The target, a bacterial transcription regulator TrmB N-terminal domain-containing protein: MSINTDKNENSEIEISLKKLGLGEKEALVYLALLGLGEVGSSKIIKKTGLHGQFVYTALGSLEQKGLAWHMVKRGRKKFSAKNPKMLVQLVDRQKRMAEEVAQKLNELILIPTRNEFEIFQGKESYVAHEFDLLGQAPDECELLIIGGMGDKFSENIGDEIRAYEKLRLEKNITVRYLGSADQKEYLEKNKKRNLFDYRVLPGLFTGMVNTNIWPEAIGFNVFGEPVTNFTISNQVIAGSYKQFFETLWKLGIE

The starting design, a 63-residue minibinder: MSEKILKAPLDFLEQLGKNVDKLLYKIIADLLYLEFSRKDPSEKEAEKIIRKIARLVEEAQRR

Predicted structure:
Amino acid sequence: MSINTDKNENSEIEISLKKLGLGEKEALVYLALLGLGEVGSSKIIKKTGLHGQFVYTALGSLEQKGLAWHMVKRGRKKFSAKNPKMLVQLVDRQKRMAEEVAQKLNELILIPTRNEFEIFQGKESYVAHEFDLLGQAPDECELLIIGGMGDKFSENIGDEIRAYEKLRLEKNITVRYLGSADQKEYLEKNKKRNLFDYRVLPGLFTGMVNTNIWPEAIGFNVFGEPVTNFTISNQVIAGSYKQFFETLWKLGIE
Amino acid sequence: MSEKILKAPLDFLEQLGKNVDKLLYKIIADLLYLEFSRKDPSEKEAEKIIRKIARLVEEAQRR
Repeated sequence: MSINTDKNENSEIEISLKKLGLGEKEALVYLALLGLGEVGSSKIIKKTGLHGQFVYTALGSLEQKGLAWHMVKRGRKKFSAKNPKMLVQLVDRQKRMAEEVAQKLNELILIPTRNEFEIFQGKESYVAHEFDLLGQAPDECELLIIGGMGDKFSENIGDEIRAYEKLRLEKNITVRYLGSADQKEYLEKNKKRNLFDYRVLPGLFTGMVNTNIWPEAIGFNVFGEPVTNFTISNQVIAGSYKQFFETLWKLGIE
Repeated sequence: MSEKILKAPLDFLEQLGKNVDKLLYKIIADLLYLEFSRKDPSEKEAEKIIRKIARLVEEAQRR
């Protein structure tokens, strides 16, 4: 008998477990253990429908990850899942390892480089890059935005918007947003955001591009399918863009 | 320059042309067109421009 109740719920949980680093068979065995409690391998084999060799391998791997354990009762192995909060411990261990490895890898960098011209396509690449730009920006700097597409930044950042805003505010970075008349309602809804100023530029209309001007880089977010970002990392050009922004800002209306 | 671009972007492009190479100028000109055009390009025209910008950026990366 395979996992046969609530297939849609188990499928979503299985996908999440795989994204957290479990193999496909490990996720199936782990879910079976959670439902079965303390059992021998034969019940796990029956519940999952997997060949026994795969079940034994998955159990060993789950124990290595700290998600399962066994005991011997009357000469027979019995297996149990650990509390599901141990998934958090697994991820915390991976995070600590990544931090340690990243520090060692930084020691291998002989010539720090940043590509002057970059292209990022697709939501995940775009989101990672937006966080990278924010993280590299000097504390207390300004992010100057020539807008065009309303909530497209929020839509593409998705669930990460809270983390992005938390980091921006921790770094005391002010946003100055220059928008079109079509964006006025959107901008009014954002009037109360911390460290956020806006103006409407008469004659500017909604386009396909938001231009994000950082002190040493300019990002151009083109909101199509897929979202595409072009970034120019050049302090002289960023400075020229800042002057251009300030010229437009003086023409803007609150 | 056409009526579709605000005077300020045109002045910026003129000043930019004095200080950047031809490839960077073309990239920024196309991006400014997409940002400040009074008449939105069709979906197919926009896709063509975006692909052109991407090719120019890739060319710039190879330098």

The site was a largely hydrophobic surface built from target strands (Phe117, Ile119, Ile146, Val209, Thr211, Phe220, Phe230, Ile232), a helix (Ile237, Tyr241, Phe244, Leu248) and a loop (Leu204, Phe205, Met208). The binder's first helix lay against the target helix, its second crossed the middle of the site, and its third rested mainly on the strands. All structures and binding effects described here came from computation, not experiment.

## Round 1: L24Y

Leu24, in the binder's second helix, packed against the target's Phe117 and Ile237. With tyrosine there, predicted affinity was far lower. Tyr24 kept both neighbours, reached Ile232 and hydrogen-bonded to Glu116 and Asn234, but elsewhere binder Phe36 lost target Ile146 and binder Val57 lost target Phe230. The larger ring probably shifted the binder, costing more than the new bonds returned.

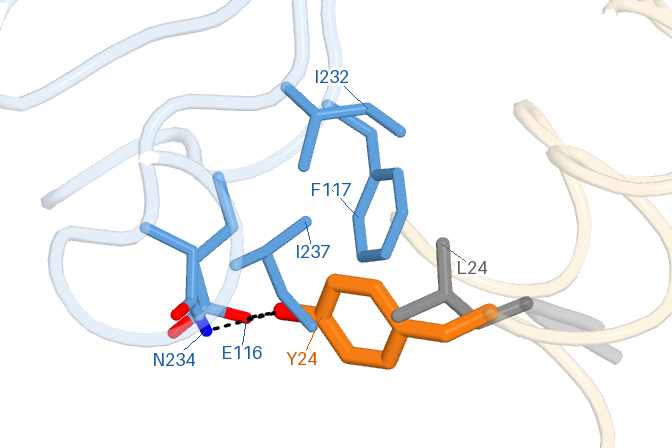
L24Y, with the old side chain in gray, the new one in orange and target Glu116, Phe117, Ile232, Asn234 and Ile237 in blue. Each close-up shows one of several predicted models, with close polar atoms joined by dashes; the text follows the consensus of the predictions, so the two can differ.

## Round 2: S37E

Binder Ser37, at the end of the second helix, only grazed the target's Phe205. The glutamate variant underperformed the working design in silico. Its contact was just as marginal, so the contacts offered no clear explanation, though a charge may be unwelcome near this aromatic loop residue.

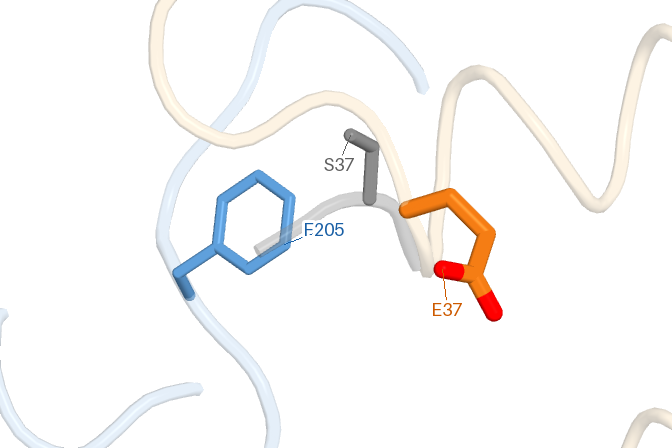
S37E beside target Phe205.

## Round 3: I53T

This edit put threonine in place of Ile53, which rested on target Phe230 from the binder's third helix. The variant was predicted to bind worse. Thr53 still touched Phe230, binder Leu31 and Ile50 now met that ring too, and binder Ile5 reached target Pro202. These additions apparently could not make up for a smaller, more polar side chain against the aromatic surface.

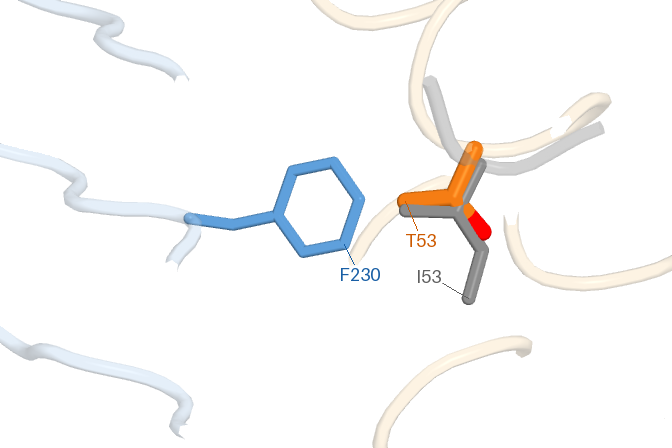
I53T with target Phe230.

## Round 4: Q61V

Near the binder's C-terminus, Gln61 packed against target Phe117 and hydrogen-bonded to its backbone. Replacing it with valine lowered predicted affinity. The packing survived, but valine has no side-chain group that can hydrogen-bond, and losing that link to the strand was the likely cost.

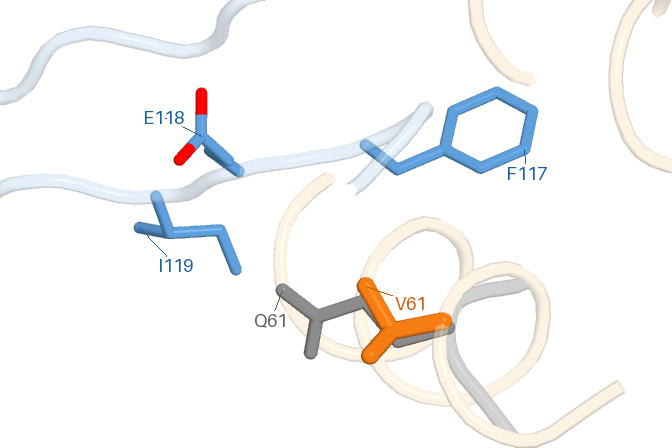
Q61V next to target Phe117, Glu118 and Ile119.

## Round 5: I53F

Binder Ile53, on target Phe230, was next changed to phenylalanine. This design ranked far worse than the working design, and no reliable binding arrangement emerged. The ring may have been too bulky for the space. Together with the threonine result, this suggested a position that needed a hydrophobic side chain of about isoleucine's size.

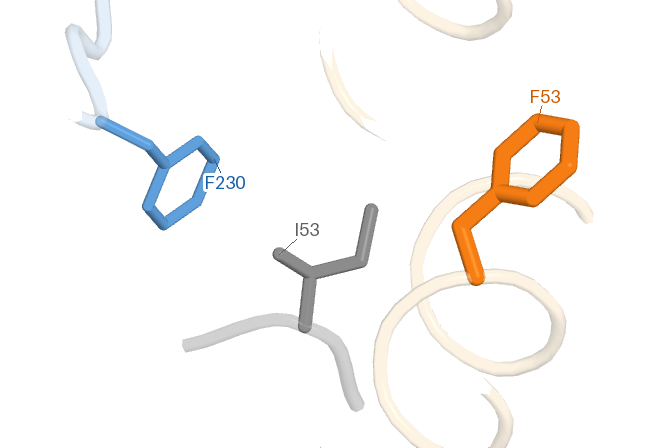
I53F overlaid on the earlier design's pose, with target Phe230.

## Round 6: F36N

Phe36, in the binder's second helix, sat among the target's Ile146, Leu204, Phe244 and Leu248. With asparagine, the binder was predicted to bind far worse. Asn36 left that cluster to touch Phe205 and hydrogen-bond to its backbone. Binder Leu31 gained target Phe230, but binder Leu32 lost target Phe244 and binder Glu35 lost target Ile146. Emptying the hydrophobic pocket seemed to loosen the packing around it as well.

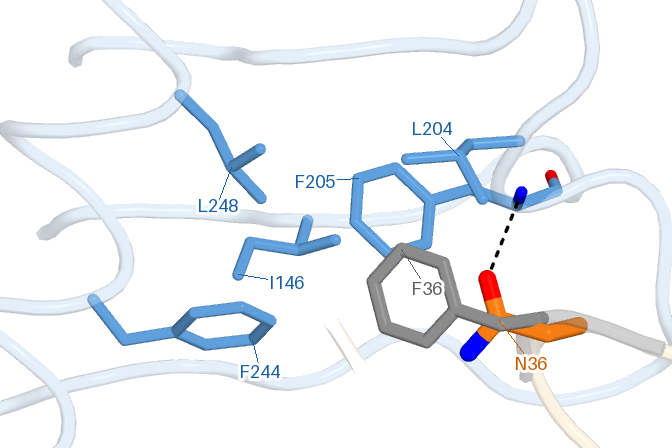
F36N among target Ile146, Leu204, Phe205, Phe244 and Leu248.

## Round 7: L31E

Binder Leu31 lay against target Phe220, midway along the second helix. Glutamate in its place underperformed by a wide margin in silico, and the complex could not be modelled with confidence. Burying a carboxylate against an aromatic ring strips away its water without offering a polar partner, a plausible cause.

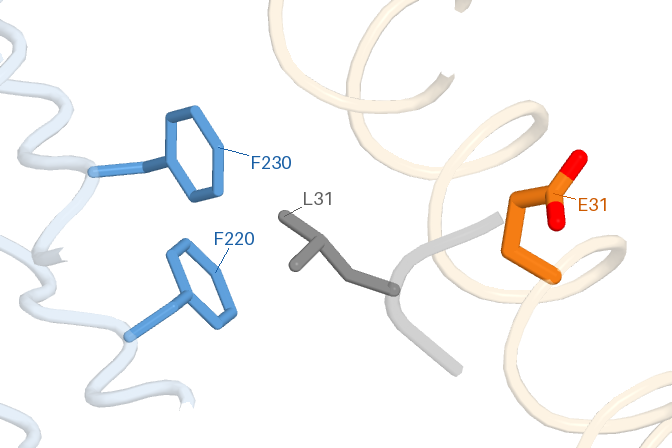
L31E superimposed on the earlier design's pose, with target Phe220 and Phe230.

## Round 8: L31K

The same binder leucine, on target Phe220, was then exchanged for lysine. Predicted affinity was far lower, again without a dependable pose. Since both signs of charge fared badly, the trouble probably lay in putting any charge where leucine had provided hydrophobic packing.

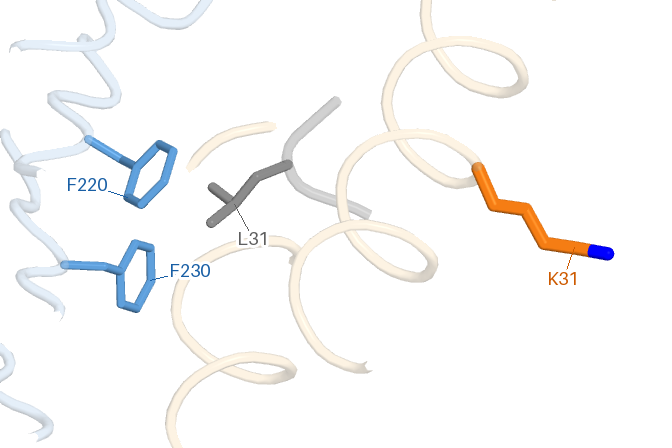
L31K placed on the earlier design's pose, with target Phe220 and Phe230.

## Round 9: A60F

Ala60, in the binder's third helix, touched target Phe117 and was enlarged to phenylalanine. The result ranked worse. Phe60 still met Phe117, while binder Ile27 gained that ring and binder Leu24 gained target Ile232. However, binder Gln61 no longer packed on Phe117, and binder Phe36 lost target Ile146. The added bulk appeared to displace useful contacts both nearby and across the site.

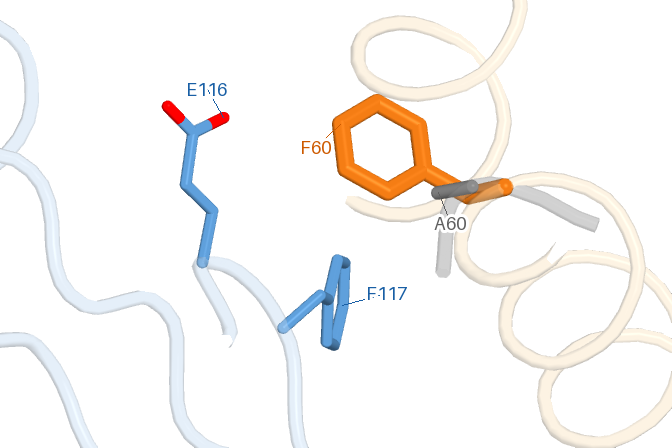
A60F near target Glu116 and Phe117.

## Round 10: L34Q

Glutamine replaced Leu34, which packed against target Val209 from the binder's second helix. The variant was predicted to bind far worse, and its position on the target was uncertain. A polar amide is a poor partner for valine, so the loss of hydrophobic cover was a likely reason.

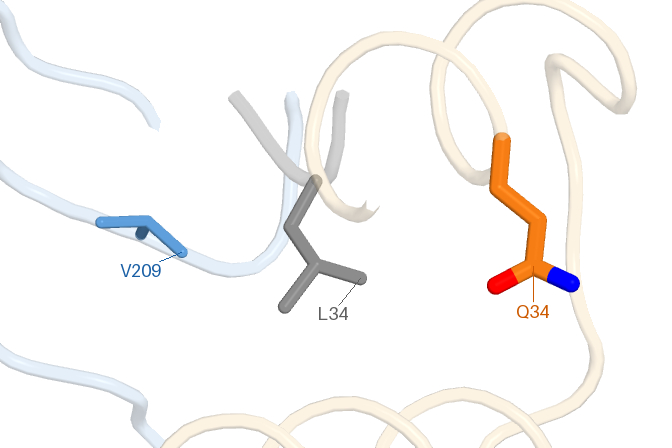
L34Q laid over the earlier design's pose, with target Val209.

## Round 11: P41L

Pro41, in the loop between the binder's second and third helices, had no consistent contact with the target. The leucine variant ranked far worse and yielded no trustworthy pose. Interface contacts could not explain this. Proline restricts the backbone, and here it may have held the turn that positioned the two helices.

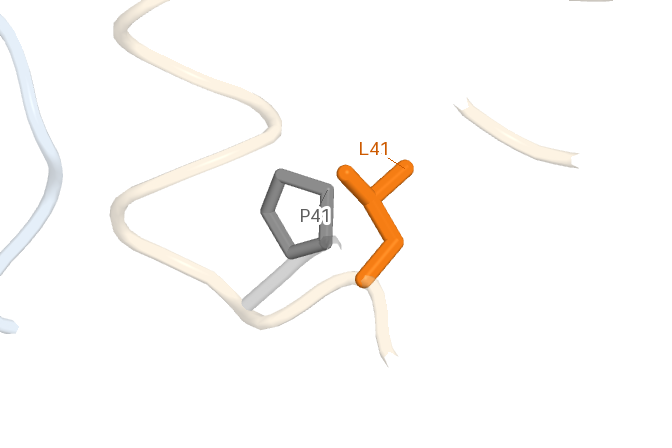
P41L overlaid on the earlier design's pose, with no target residue near enough to draw.

## Round 12: S37I

Binder Ser37, at the fringe of target Phe205, was this time changed to isoleucine. The variant outperformed the working design in silico and took its place. Ile37 itself still only brushed Phe205, but binder Lys39 now packed on that ring and binder Ile5 reached target Pro202. The benefit was probably indirect: a hydrophobic residue may have settled this end of the helix in a way glutamate did not.

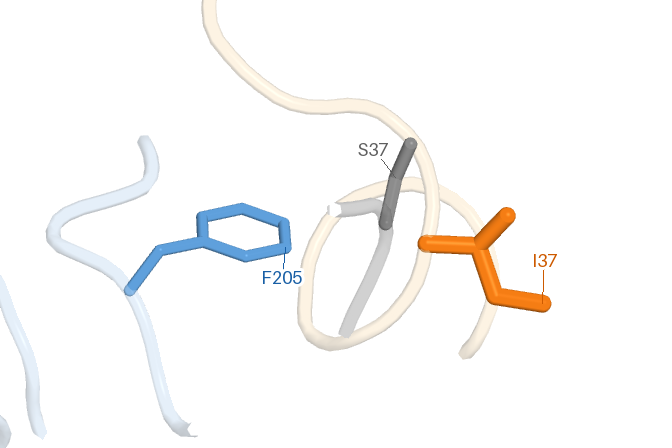
S37I beside target Phe205.

## Round 13: E35H

In the working design, now carrying Ile37, binder Glu35 packed against target Ile146 and Val209 and hydrogen-bonded to Thr211. Histidine left predicted affinity about the same, and the edit was not kept. His35 preserved those interactions, added packing on Asn210 and Thr211, and bonded to the backbone of Gly147 and Val209. The richer contacts brought no net gain, perhaps because fitting the rigid ring carried a cost of its own.

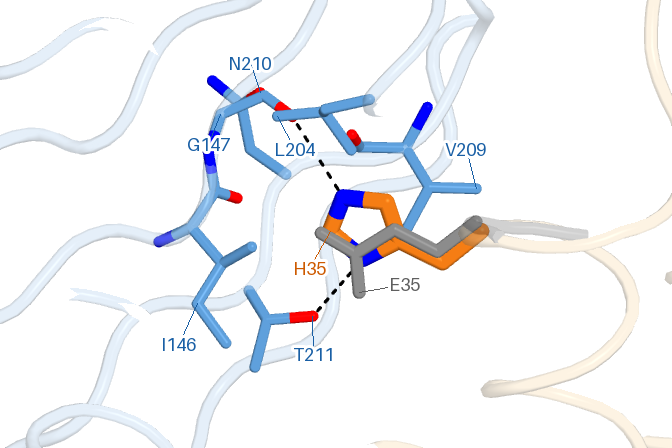
E35H among target Ile146, Gly147, Leu204, Val209, Asn210 and Thr211.

## Round 14: Q61R

Binder Gln61, with its packing and backbone hydrogen bond at target Phe117, was changed to arginine. The variant ranked about level with the working design, so glutamine stayed. Arg61 reproduced both interactions. Set beside the valine result, this suggested that reaching the backbone with a hydrogen bond mattered more than which long polar residue supplied it.

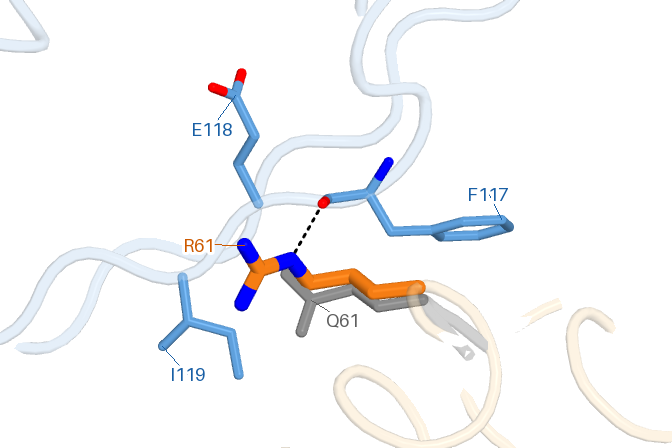
Q61R next to target Phe117, Glu118 and Ile119.

## Round 15: I28M

Ile28, in the binder's second helix, packed against target Ile232 and Tyr241. With methionine, the design was predicted to bind worse. Met28 kept both partners and extended to Phe220, so lost contacts were not the cause. Its flexible chain may have cost more to hold in place than the compact, branched isoleucine.

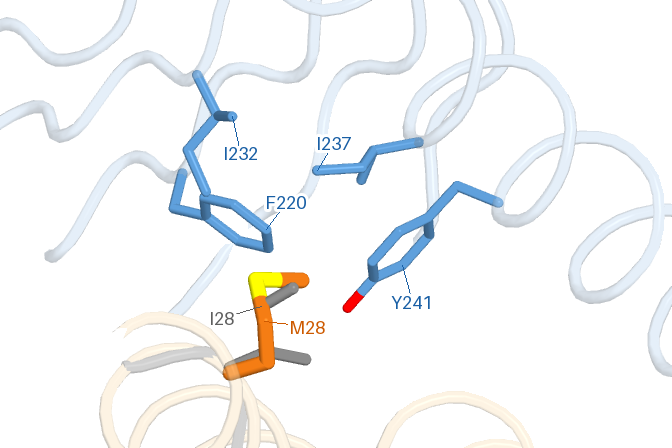
I28M with target Phe220, Ile232, Ile237 and Tyr241.

## Round 16: E35Q

Binder Glu35, against target Ile146 and Val209 and bonded to Thr211, became glutamine. Predicted affinity was higher, and the edit was carried forward. Gln35 retained those interactions and added hydrogen bonds to the backbone of Ile146 and Val209. An amide can donate to backbone carbonyls, which a carboxylate cannot, and is easier to bury. Histidine had also reached the backbone without a gain, so glutamine's particular shape and flexibility probably mattered too.

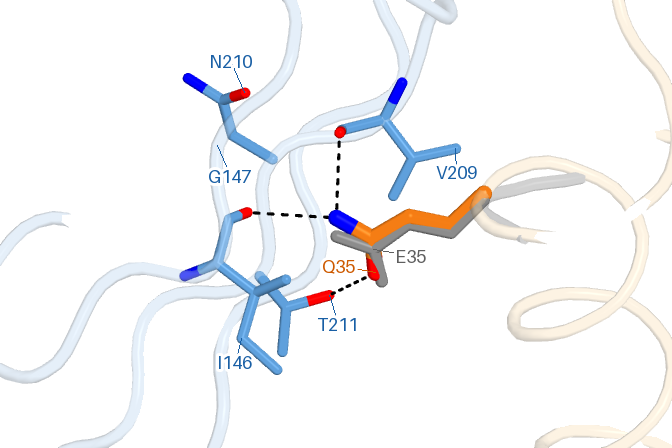
E35Q among target Ile146, Gly147, Val209, Asn210 and Thr211.

## What the predictions favored

The best design combined S37I and E35Q, ranked better than the start and had a confidently modelled interface: MSEKILKAPLDFLEQLGKNVDKLLYKIIADLLYLQFIRKDPSEKEAEKIIRKIARLVEEAQRR

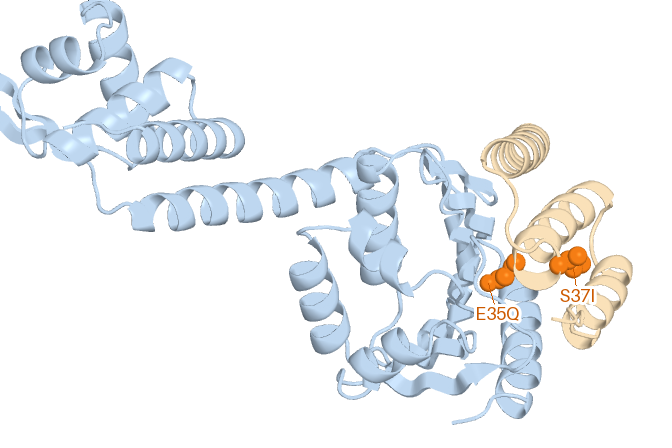
The whole final complex, with the target in pale blue, the binder in pale orange and the side chains that differ from the start as orange spheres.

The predictions favored a closely fitted hydrophobic core on the binder's second helix: Phe36 in the target pocket of Ile146, Leu204, Phe244 and Leu248, Leu31 on Phe220, Leu34 on Val209, Ile28 on Ile232 and Tyr241, and Leu24 on Phe117 and Ile237. On the third helix, they preferred medium-sized Ile53 against target Phe230 and small Ala60 against target Phe117. Binder Pro9, Phe12 and Leu32 covered target Phe244 but were never varied.

Polar side chains were favored where they could bond to the target's strands: glutamine at binder position 35, and glutamine or arginine at 61. At the edge of the site, isoleucine at 37 ranked above serine and glutamate, and Pro41 appeared worth keeping for the binder's own shape.

The changes to avoid, by these predictions, were charged or polar residues at binder positions 31, 34, 36 and 53, aromatic bulk at 24, 53 and 60, methionine at 28, and losing the hydrogen bond at 61. Extra contacts alone were a poor guide to predicted affinity, especially when they came at the expense of the packing around binder Phe36.